# Fitting a nanobody to a PemK/MazF family toxin

This site on a type II toxin-antitoxin system PemK/MazF family toxin from Betaproteobacteria poses a mixed chemical problem. Flexible, positively charged lysines and arginines lie alongside hydrophobic leucines and prolines. A binder, here a nanobody, has to cover the greasy surface without stranding the charges away from water or a partner.

Target sequence: MYEAGSIVLIPFPFSDLSSSKRRPVLMLTTADARNDFIAMPLTSKPQPSPSLALTAGPLPEGGHLPLASWIKTDTAFSLSTTQVIKTLGRISEENRIYCVQQFCRYLRQGR

Starting nanobody: QVQLVESGGGLVQSGDSLRLSCTASGRTSNILLMGWYRQAPGKRRELVADISSGGDTDYADSVKGRFTISRDNTKDTVYLQMNSLKPEDTAVYYCNALTWETMEDYWGKGTQVTVSS

Backbone model:
Amino acid sequence: MYEAGSIVLIPFPFSDLSSSKRRPVLMLTTADARNDFIAMPLTSKPQPSPSLALTAGPLPEGGHLPLASWIKTDTAFSLSTTQVIKTLGRISEENRIYCVQQFCRYLRQGR
Amino acid sequence: QVQLVESGGGLVQSGDSLRLSCTASGRTSNILLMGWYRQAPGKRRELVADISSGGDTDYADSVKGRFTISRDNTKDTVYLQMNSLKPEDTAVYYCNALTWETMEDYWGKGTQVTVSS
């Protein structure tokens, strides 16, 4: 079972058989009854607001990141748990809520 | 860029043990995930085991309880301890590393493991 706040690897581009790269995403939600969850992308490139910076090293609820990372809190999309390759760690509940709040604020601005 | 060098393959009998090792060199501080895949003739390459930079491990169901992945203190070398080997474990075993910055996979040349009955 995948918990909200988990950072997981997914295929990208979503691969059939030819080739795929694996990409990290934050699970904003756990899976619903159809095994779908809402995710935000992570990147190793510094991002302007809205974003959340994560320092390299241990994550608060388990796991580890080798380099500093940024969650893009202006971007959300739906994925299926069947696409999850591996769990890398989990951010704090406080930081998960922050990401939700940043996304909601972004949407309210309508930009 | 990362280079991977495997060692430890060979021919053994059913029930024996082998230990594979893989050493990464180059830009190793950016490795997120290291692990082992295997490919038997006529089959697709499959994950055997991997270990994340935080130490989290995953195993294929077919090897759970028999194989153990581990890493040295520098995190540049991973090991695969293979116990209770079966003929079905016969394959070329490839080391893999996934880098965080580019999200690129790097592969070793592979090492043959052959388990006779």

All structures here are computer models, and every binding outcome is a prediction drawn from them, not a measurement. Numbering runs sequentially along each chain and follows no antibody scheme. Swaps are always in the nanobody, and each mutant is built from and compared with the best design so far.

## The CDR2 and CDR3 loops

The first mutant combines G54R, E101D and T102E. Gly54 grazes the target's His64, Glu101 makes a backbone hydrogen bond with its Ser44, and Thr102 brushes its Arg23. Predicted binding is much weaker. The model cannot place the mutant reliably, so there are no new contacts to read. Arginine may crowd a spot suited to glycine, but any of the swaps could be responsible.

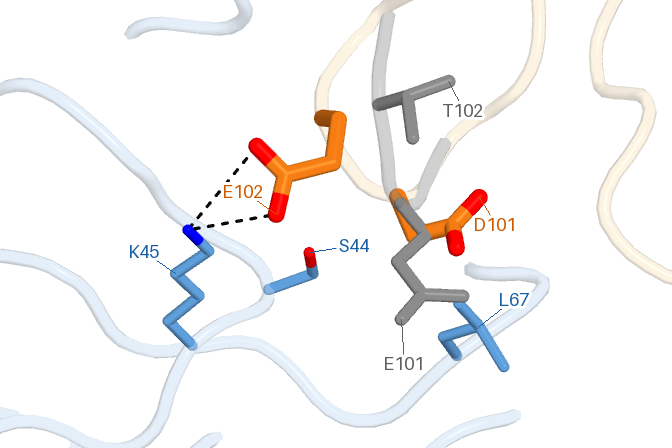
E101D and T102E near the target's Ser44, Lys45 and Leu67, with old side chains gray, new ones orange and target residues blue. The close-ups each come from a single predicted structure, whose polar contacts are dashed; the text counts only contacts that most of the models share.

Next come S53T, G54E and W100F. Ser53 hydrogen-bonds to the target's His64, beside Gly54. Trp100 lies against the target's Pro24, Leu42, Leu65, Pro66, Leu67 and Ser69, and hydrogen-bonds to that serine. The set is expected to reduce affinity sharply, and the binding mode becomes uncertain. Phenylalanine cannot make the side-chain hydrogen bond, which is one possible cost.

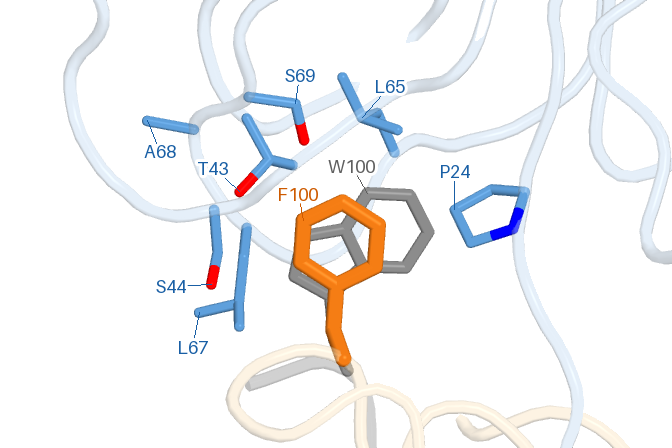
W100F with the target's Pro24, Leu65, Leu67 and Ser69.

L33Y, L98Y and E101T replace the leucines resting on the target's Lys86 and Arg22, respectively, and the glutamate at its Ser44. The result is a large predicted loss, with no dependable placement. Tyrosine rings may be too bulky where leucines fit against the long stems of these basic side chains.

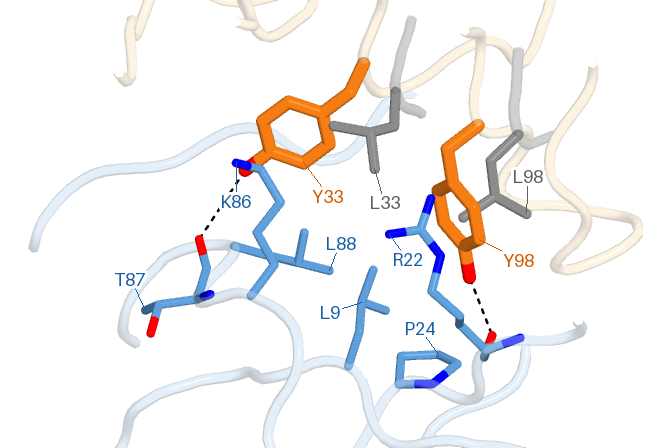
L33Y and L98Y with the target's Leu9, Arg22 and Lys86.

N96W and L98M both face the target's Arg22, which Asn96 skims and Leu98 leans on. The pair is predicted to diminish binding greatly. No trustworthy complex emerges. Methionine is close to leucine in size, making the much larger tryptophan the likelier, though unproven, obstacle.

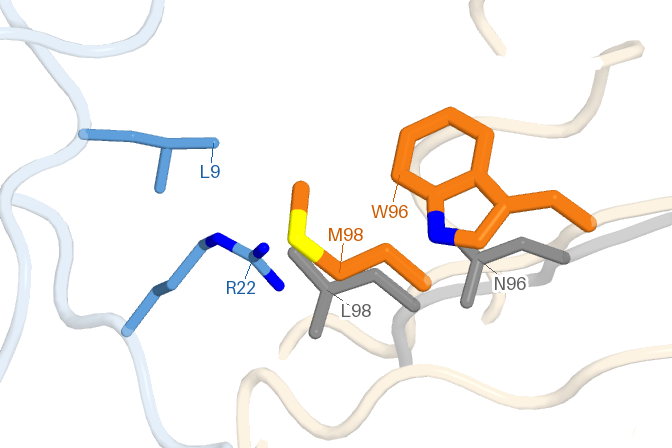
N96W and L98M beside the target's Leu9 and Arg22.

## The lysines and their neighbors

D50P, D56G and E104Q each remove a negative charge. Asp50 forms a salt bridge with the target's Lys86, Asp56 lightly contacts its Gly63, Lys86 and Leu88, and Glu104 pairs with its Lys21. Predicted binding is far weaker, and the model settles on no clear arrangement. Losing partners for both lysines is a plausible cause, and proline may also distort the nanobody's strand.

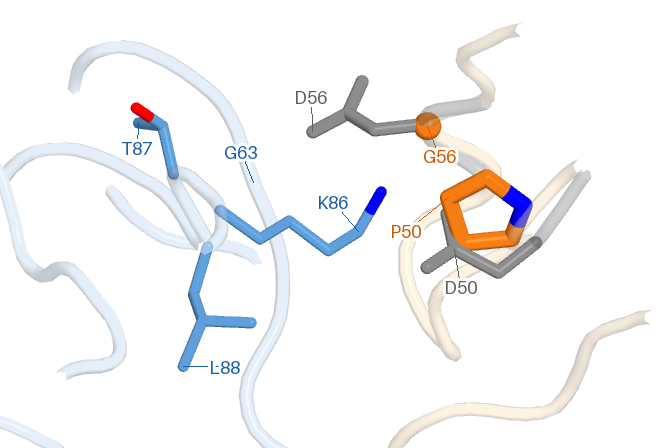
D50P and D56G, laid onto the earlier design's pose, near the target's Gly63, Lys86 and Leu88.

L33D and L98Y return to the leucines against the target's Lys86 and Arg22. A large predicted loss follows, again without a reliable complex. An acid near lysine sounds attractive, but position 33 may need to cover the lysine's hydrocarbon stem instead. L98Y could also account for the loss.

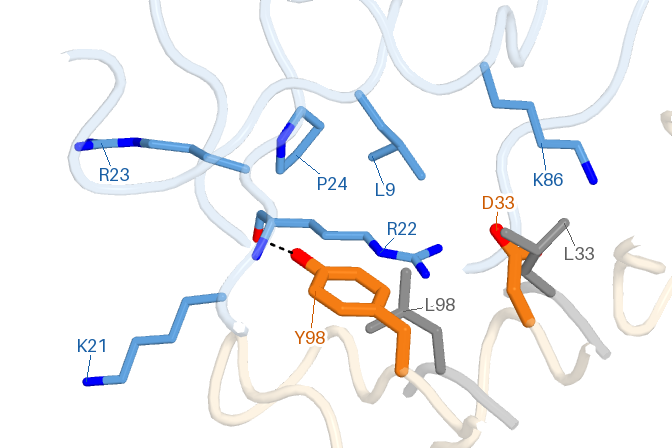
L33D and L98Y with the target's Arg22 and Lys86.

The next mutant carries S52T, T102D and E104W. Ser52 and Thr102 only brush the target's Lys86 and Arg23, respectively, while Glu104 salt-bridges to its Lys21. These swaps are expected to reduce affinity. Thr52 sits more snugly against Lys86, Asp102 has no lasting contact, and Trp104 lies along Lys21. Surface contact seems a poor substitute for the lost charge pair.

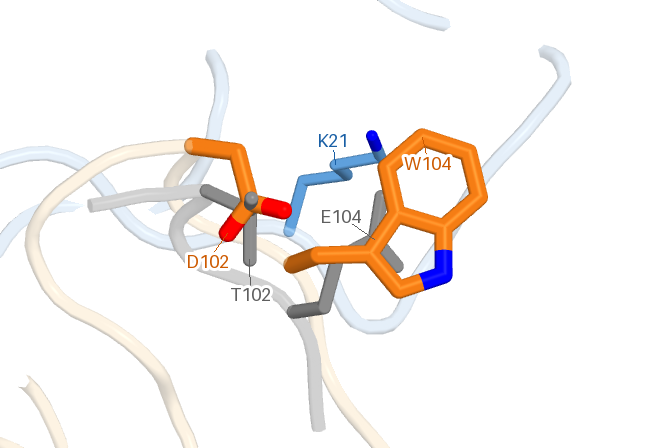
E104W and T102D near the target's Lys21.

D50Y and S53V alter the acid paired with the target's Lys86 and the serine bonded to its His64. Predicted binding is much weaker, with no credible placement. Tyrosine lacks the charge and valine the hydroxyl, so the mutant probably gives up both polar anchors.

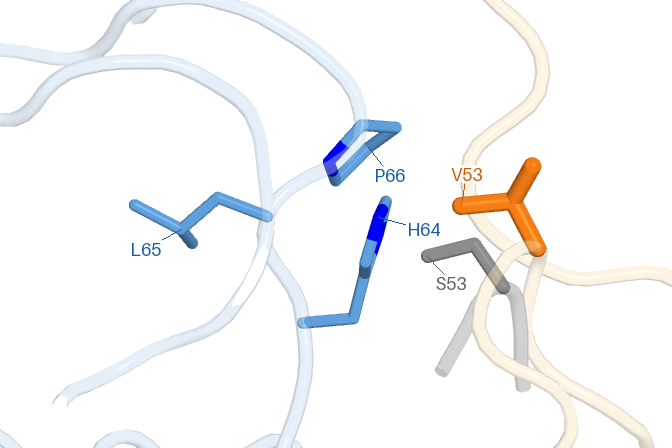
S53V beside the target's His64, Leu65 and Pro66.

In the mutant with L32M and D58Q, the old leucine touches the target's Leu9, Pro66 and Leu88, and the old aspartate salt-bridges to its Lys86. This is predicted to diminish binding. Met32 keeps the same neighbors, while Gln58 hydrogen-bonds to the backbone of the target's Ile85. The nanobody also gains a backbone hydrogen bond from Asp56 to Lys86 and contact from Leu98 to Leu9, but these apparently do not repay the lost salt bridge.

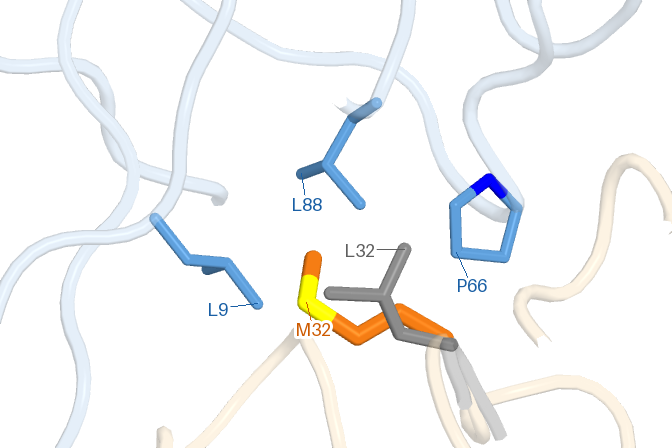
L32M among the target's Leu9, Pro66 and Leu88.

## The aromatic patch and the charged flanks

W100Y and E104D change the tryptophan spread over the target's Pro24, Leu42 and Leu65-to-Ser69 stretch, and the glutamate paired with its Lys21. Predicted binding is much stronger, and this becomes the best design so far. Tyr100 keeps Pro24, Pro66, Leu67 and the Ser69 hydrogen bond, trading Leu42 and Leu65 for Ser44. Asp104 retains the salt bridge.

Elsewhere, the nanobody's Asp56 gains a salt bridge and a backbone hydrogen bond with Lys86, its Glu101 settles against Leu67, and its Met103 leaves Arg23. Both swaps keep their polar chemistry in a smaller side chain, which may let the whole nanobody seat better. Neither can be credited alone.

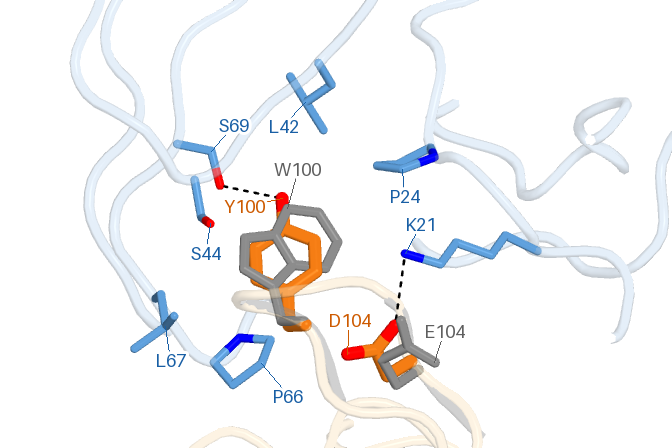
W100Y and E104D with the target's Lys21, Pro24, Ser44, Pro66, Leu67 and Ser69.

On this new background come D50L, D56S and L98F. Both aspartates salt-bridge to the target's Lys86, and Leu98 rests on its Arg22. The outcome is a predicted loss. Leu50 still touches Lys86 and Ser56 hydrogen-bonds to it, but neither offers a charge. Phe98 reaches the target's Leu9 as well as Arg22, while the nanobody's Leu32 loses Leu9. Weaker charge pairing is the likeliest explanation.

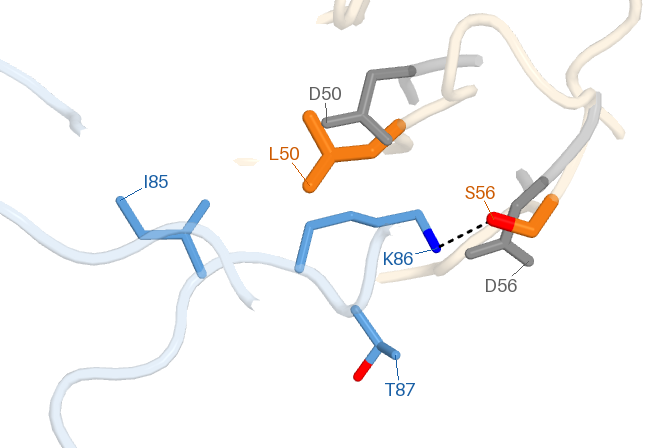
D50L and D56S with the target's Ile85, Lys86 and Thr87.

## Around His64 and Pro66

S29T and S53G replace a serine grazing the target's Pro66 and another that touches and hydrogen-bonds to its His64. They are expected to reduce affinity greatly. Thr29 remains peripheral, Gly53 loses hold of His64, and the nanobody's Asp56 loses its backbone hydrogen bond with the target's Lys86. This suggests that Ser53 helps steady the whole CDR2 loop.

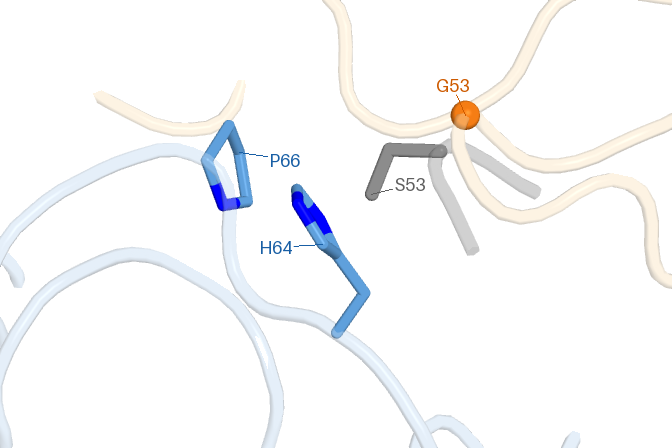
S53G near the target's His64 and Pro66.

S29I and S53N revisit the same serines, at the target's Pro66 and His64. Predicted binding is weaker. Ile29 hardly meets Pro66, and Asn53 preserves both the contact and the hydrogen bond with His64. That may explain why the loss is milder than with glycine, but the contacts do not explain the loss itself.

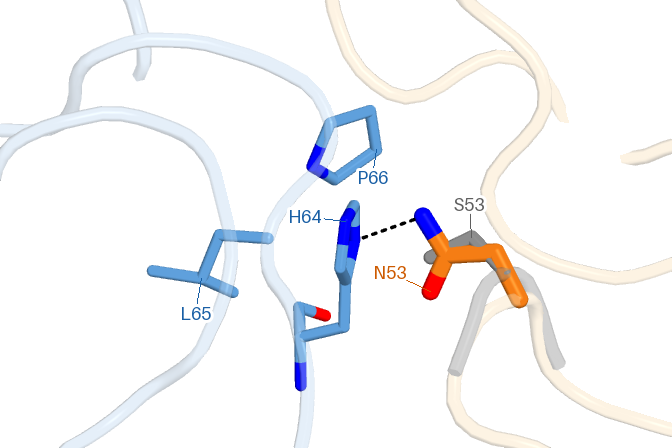
S53N beside the target's His64, Leu65 and Pro66.

## Along CDR3 and across to CDR1

E101R and D104G replace the glutamate against the target's Leu67 and the aspartate paired with its Lys21. The mutant shows a large predicted loss and cannot be positioned with confidence. Removing two acids and adding an arginine probably suits this basic surface poorly.

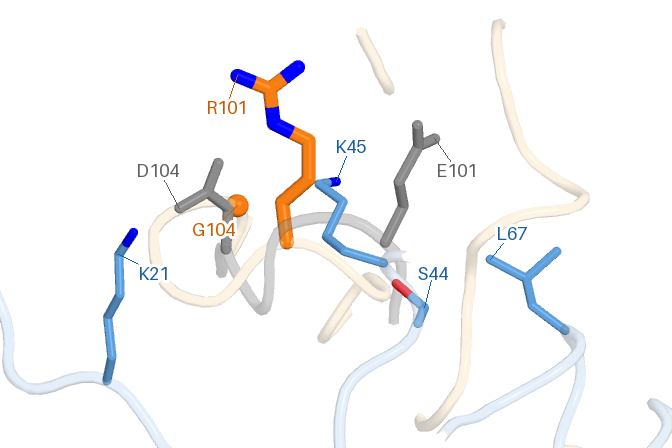
E101R and D104G, laid onto the earlier design's pose, near the target's Lys21, Ser44, Lys45 and Leu67.

S53V, G54K and M103L follow. Ser53 bonds to the target's His64, Gly54 skims it, and Met103 lies on the target's Pro24. The combination is predicted to diminish binding severely, leaving the complex uncertain. Valine's missing hydroxyl and lysine's bulk and charge are both suspects, so little can be said about Leu103.

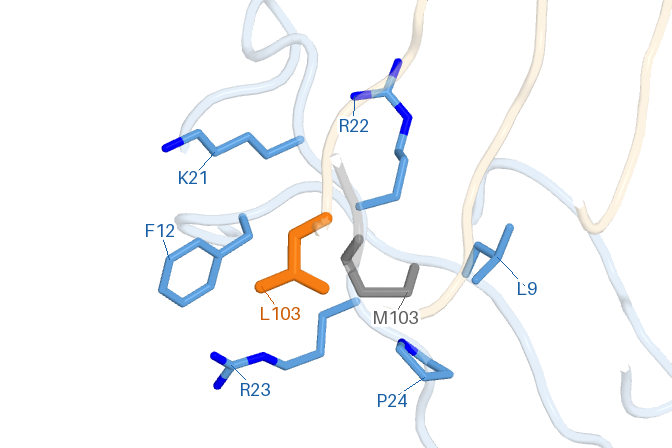
M103L among the target's Arg22, Arg23 and Pro24.

T99L and E101S change a threonine with no lasting target contact and the glutamate against the target's Leu67. The pair is expected to enhance affinity and is carried forward. Leu99 also stays clear of the target, Ser101 only brushes Ser44 and Leu67, and the nanobody's Tyr100 now reaches the target's Leu65. Swaps on either side of the tyrosine may help by adjusting how it sits.

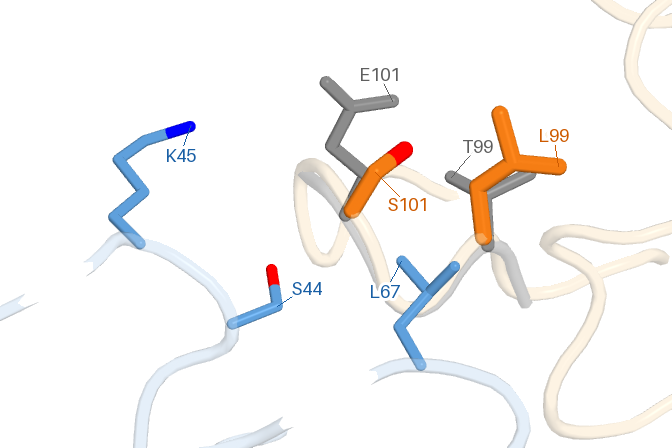
T99L and E101S near the target's Ser44, Lys45 and Leu67.

N30S, M34V and T102N involve an asparagine against the target's Leu67, a methionine with no steady target contact, and a threonine grazing its Lys21 and Arg23. This brings a predicted gain, and the swaps are kept. Ser30 still touches Leu67, neither Val34 nor Asn102 holds a contact, and the nanobody's Leu98 adds the target's Leu9. The contacts explain little, though a subtle shift of the loops is possible.

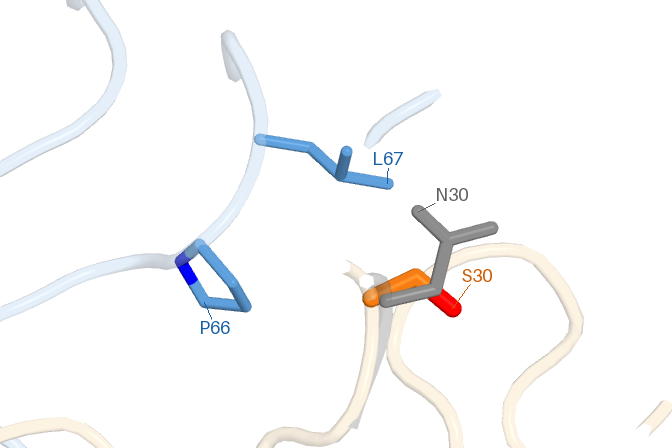
N30S beside the target's Pro66 and Leu67.

## What the target wants from a binder

The best design overall carries N30S, M34V, T99L, W100Y, E101S, T102N and E104D. Its predicted binding is much stronger than that of the starting nanobody, and its interface is modeled with confidence.

Final nanobody: QVQLVESGGGLVQSGDSLRLSCTASGRTSSILLVGWYRQAPGKRRELVADISSGGDTDYADSVKGRFTISRDNTKDTVYLQMNSLKPEDTAVYYCNALLYSNMDDYWGKGTQVTVSS

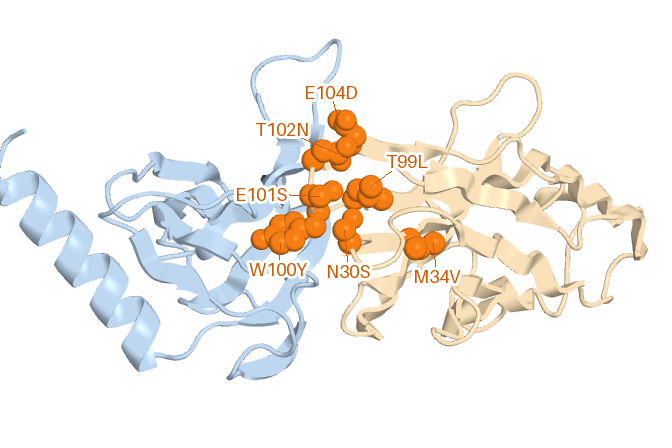
The final complex, with the target pale blue, the nanobody pale orange and side chains that differ from the start as orange spheres.

The predictions favor acids facing the target's basic residues: the nanobody's Asp50, Asp56 and Asp58 around Lys86, Asp104 at Lys21, and Asp105 at Arg22, which also takes a hydrogen bond from Asn96. At position 100 they favor an aromatic ring with a polar group. Tyrosine covers the target's Leu65, Pro66 and Leu67, bonds to Ser69 and makes a backbone hydrogen bond with Ser44. At position 53 they favor a small hydrogen-bonding serine for the target's His64.

Medium-sized hydrophobic side chains complete the modeled fit, with the nanobody's Leu32 on Pro66 and Leu88, Leu33 on Lys86, Leu98 on Leu9 and Arg22, and Met103 on Pro24. Small serines are accommodated at positions 30 and 101, beside the target's Leu67.

The predictions argue against neutralizing the lysines' acidic partners, replacing Ser53, putting long charged side chains at position 54, or adding bulky rings at 33, 96 and 98. Because every mutant combines swaps, these are patterns across designs, and the share of each single swap remains uncertain.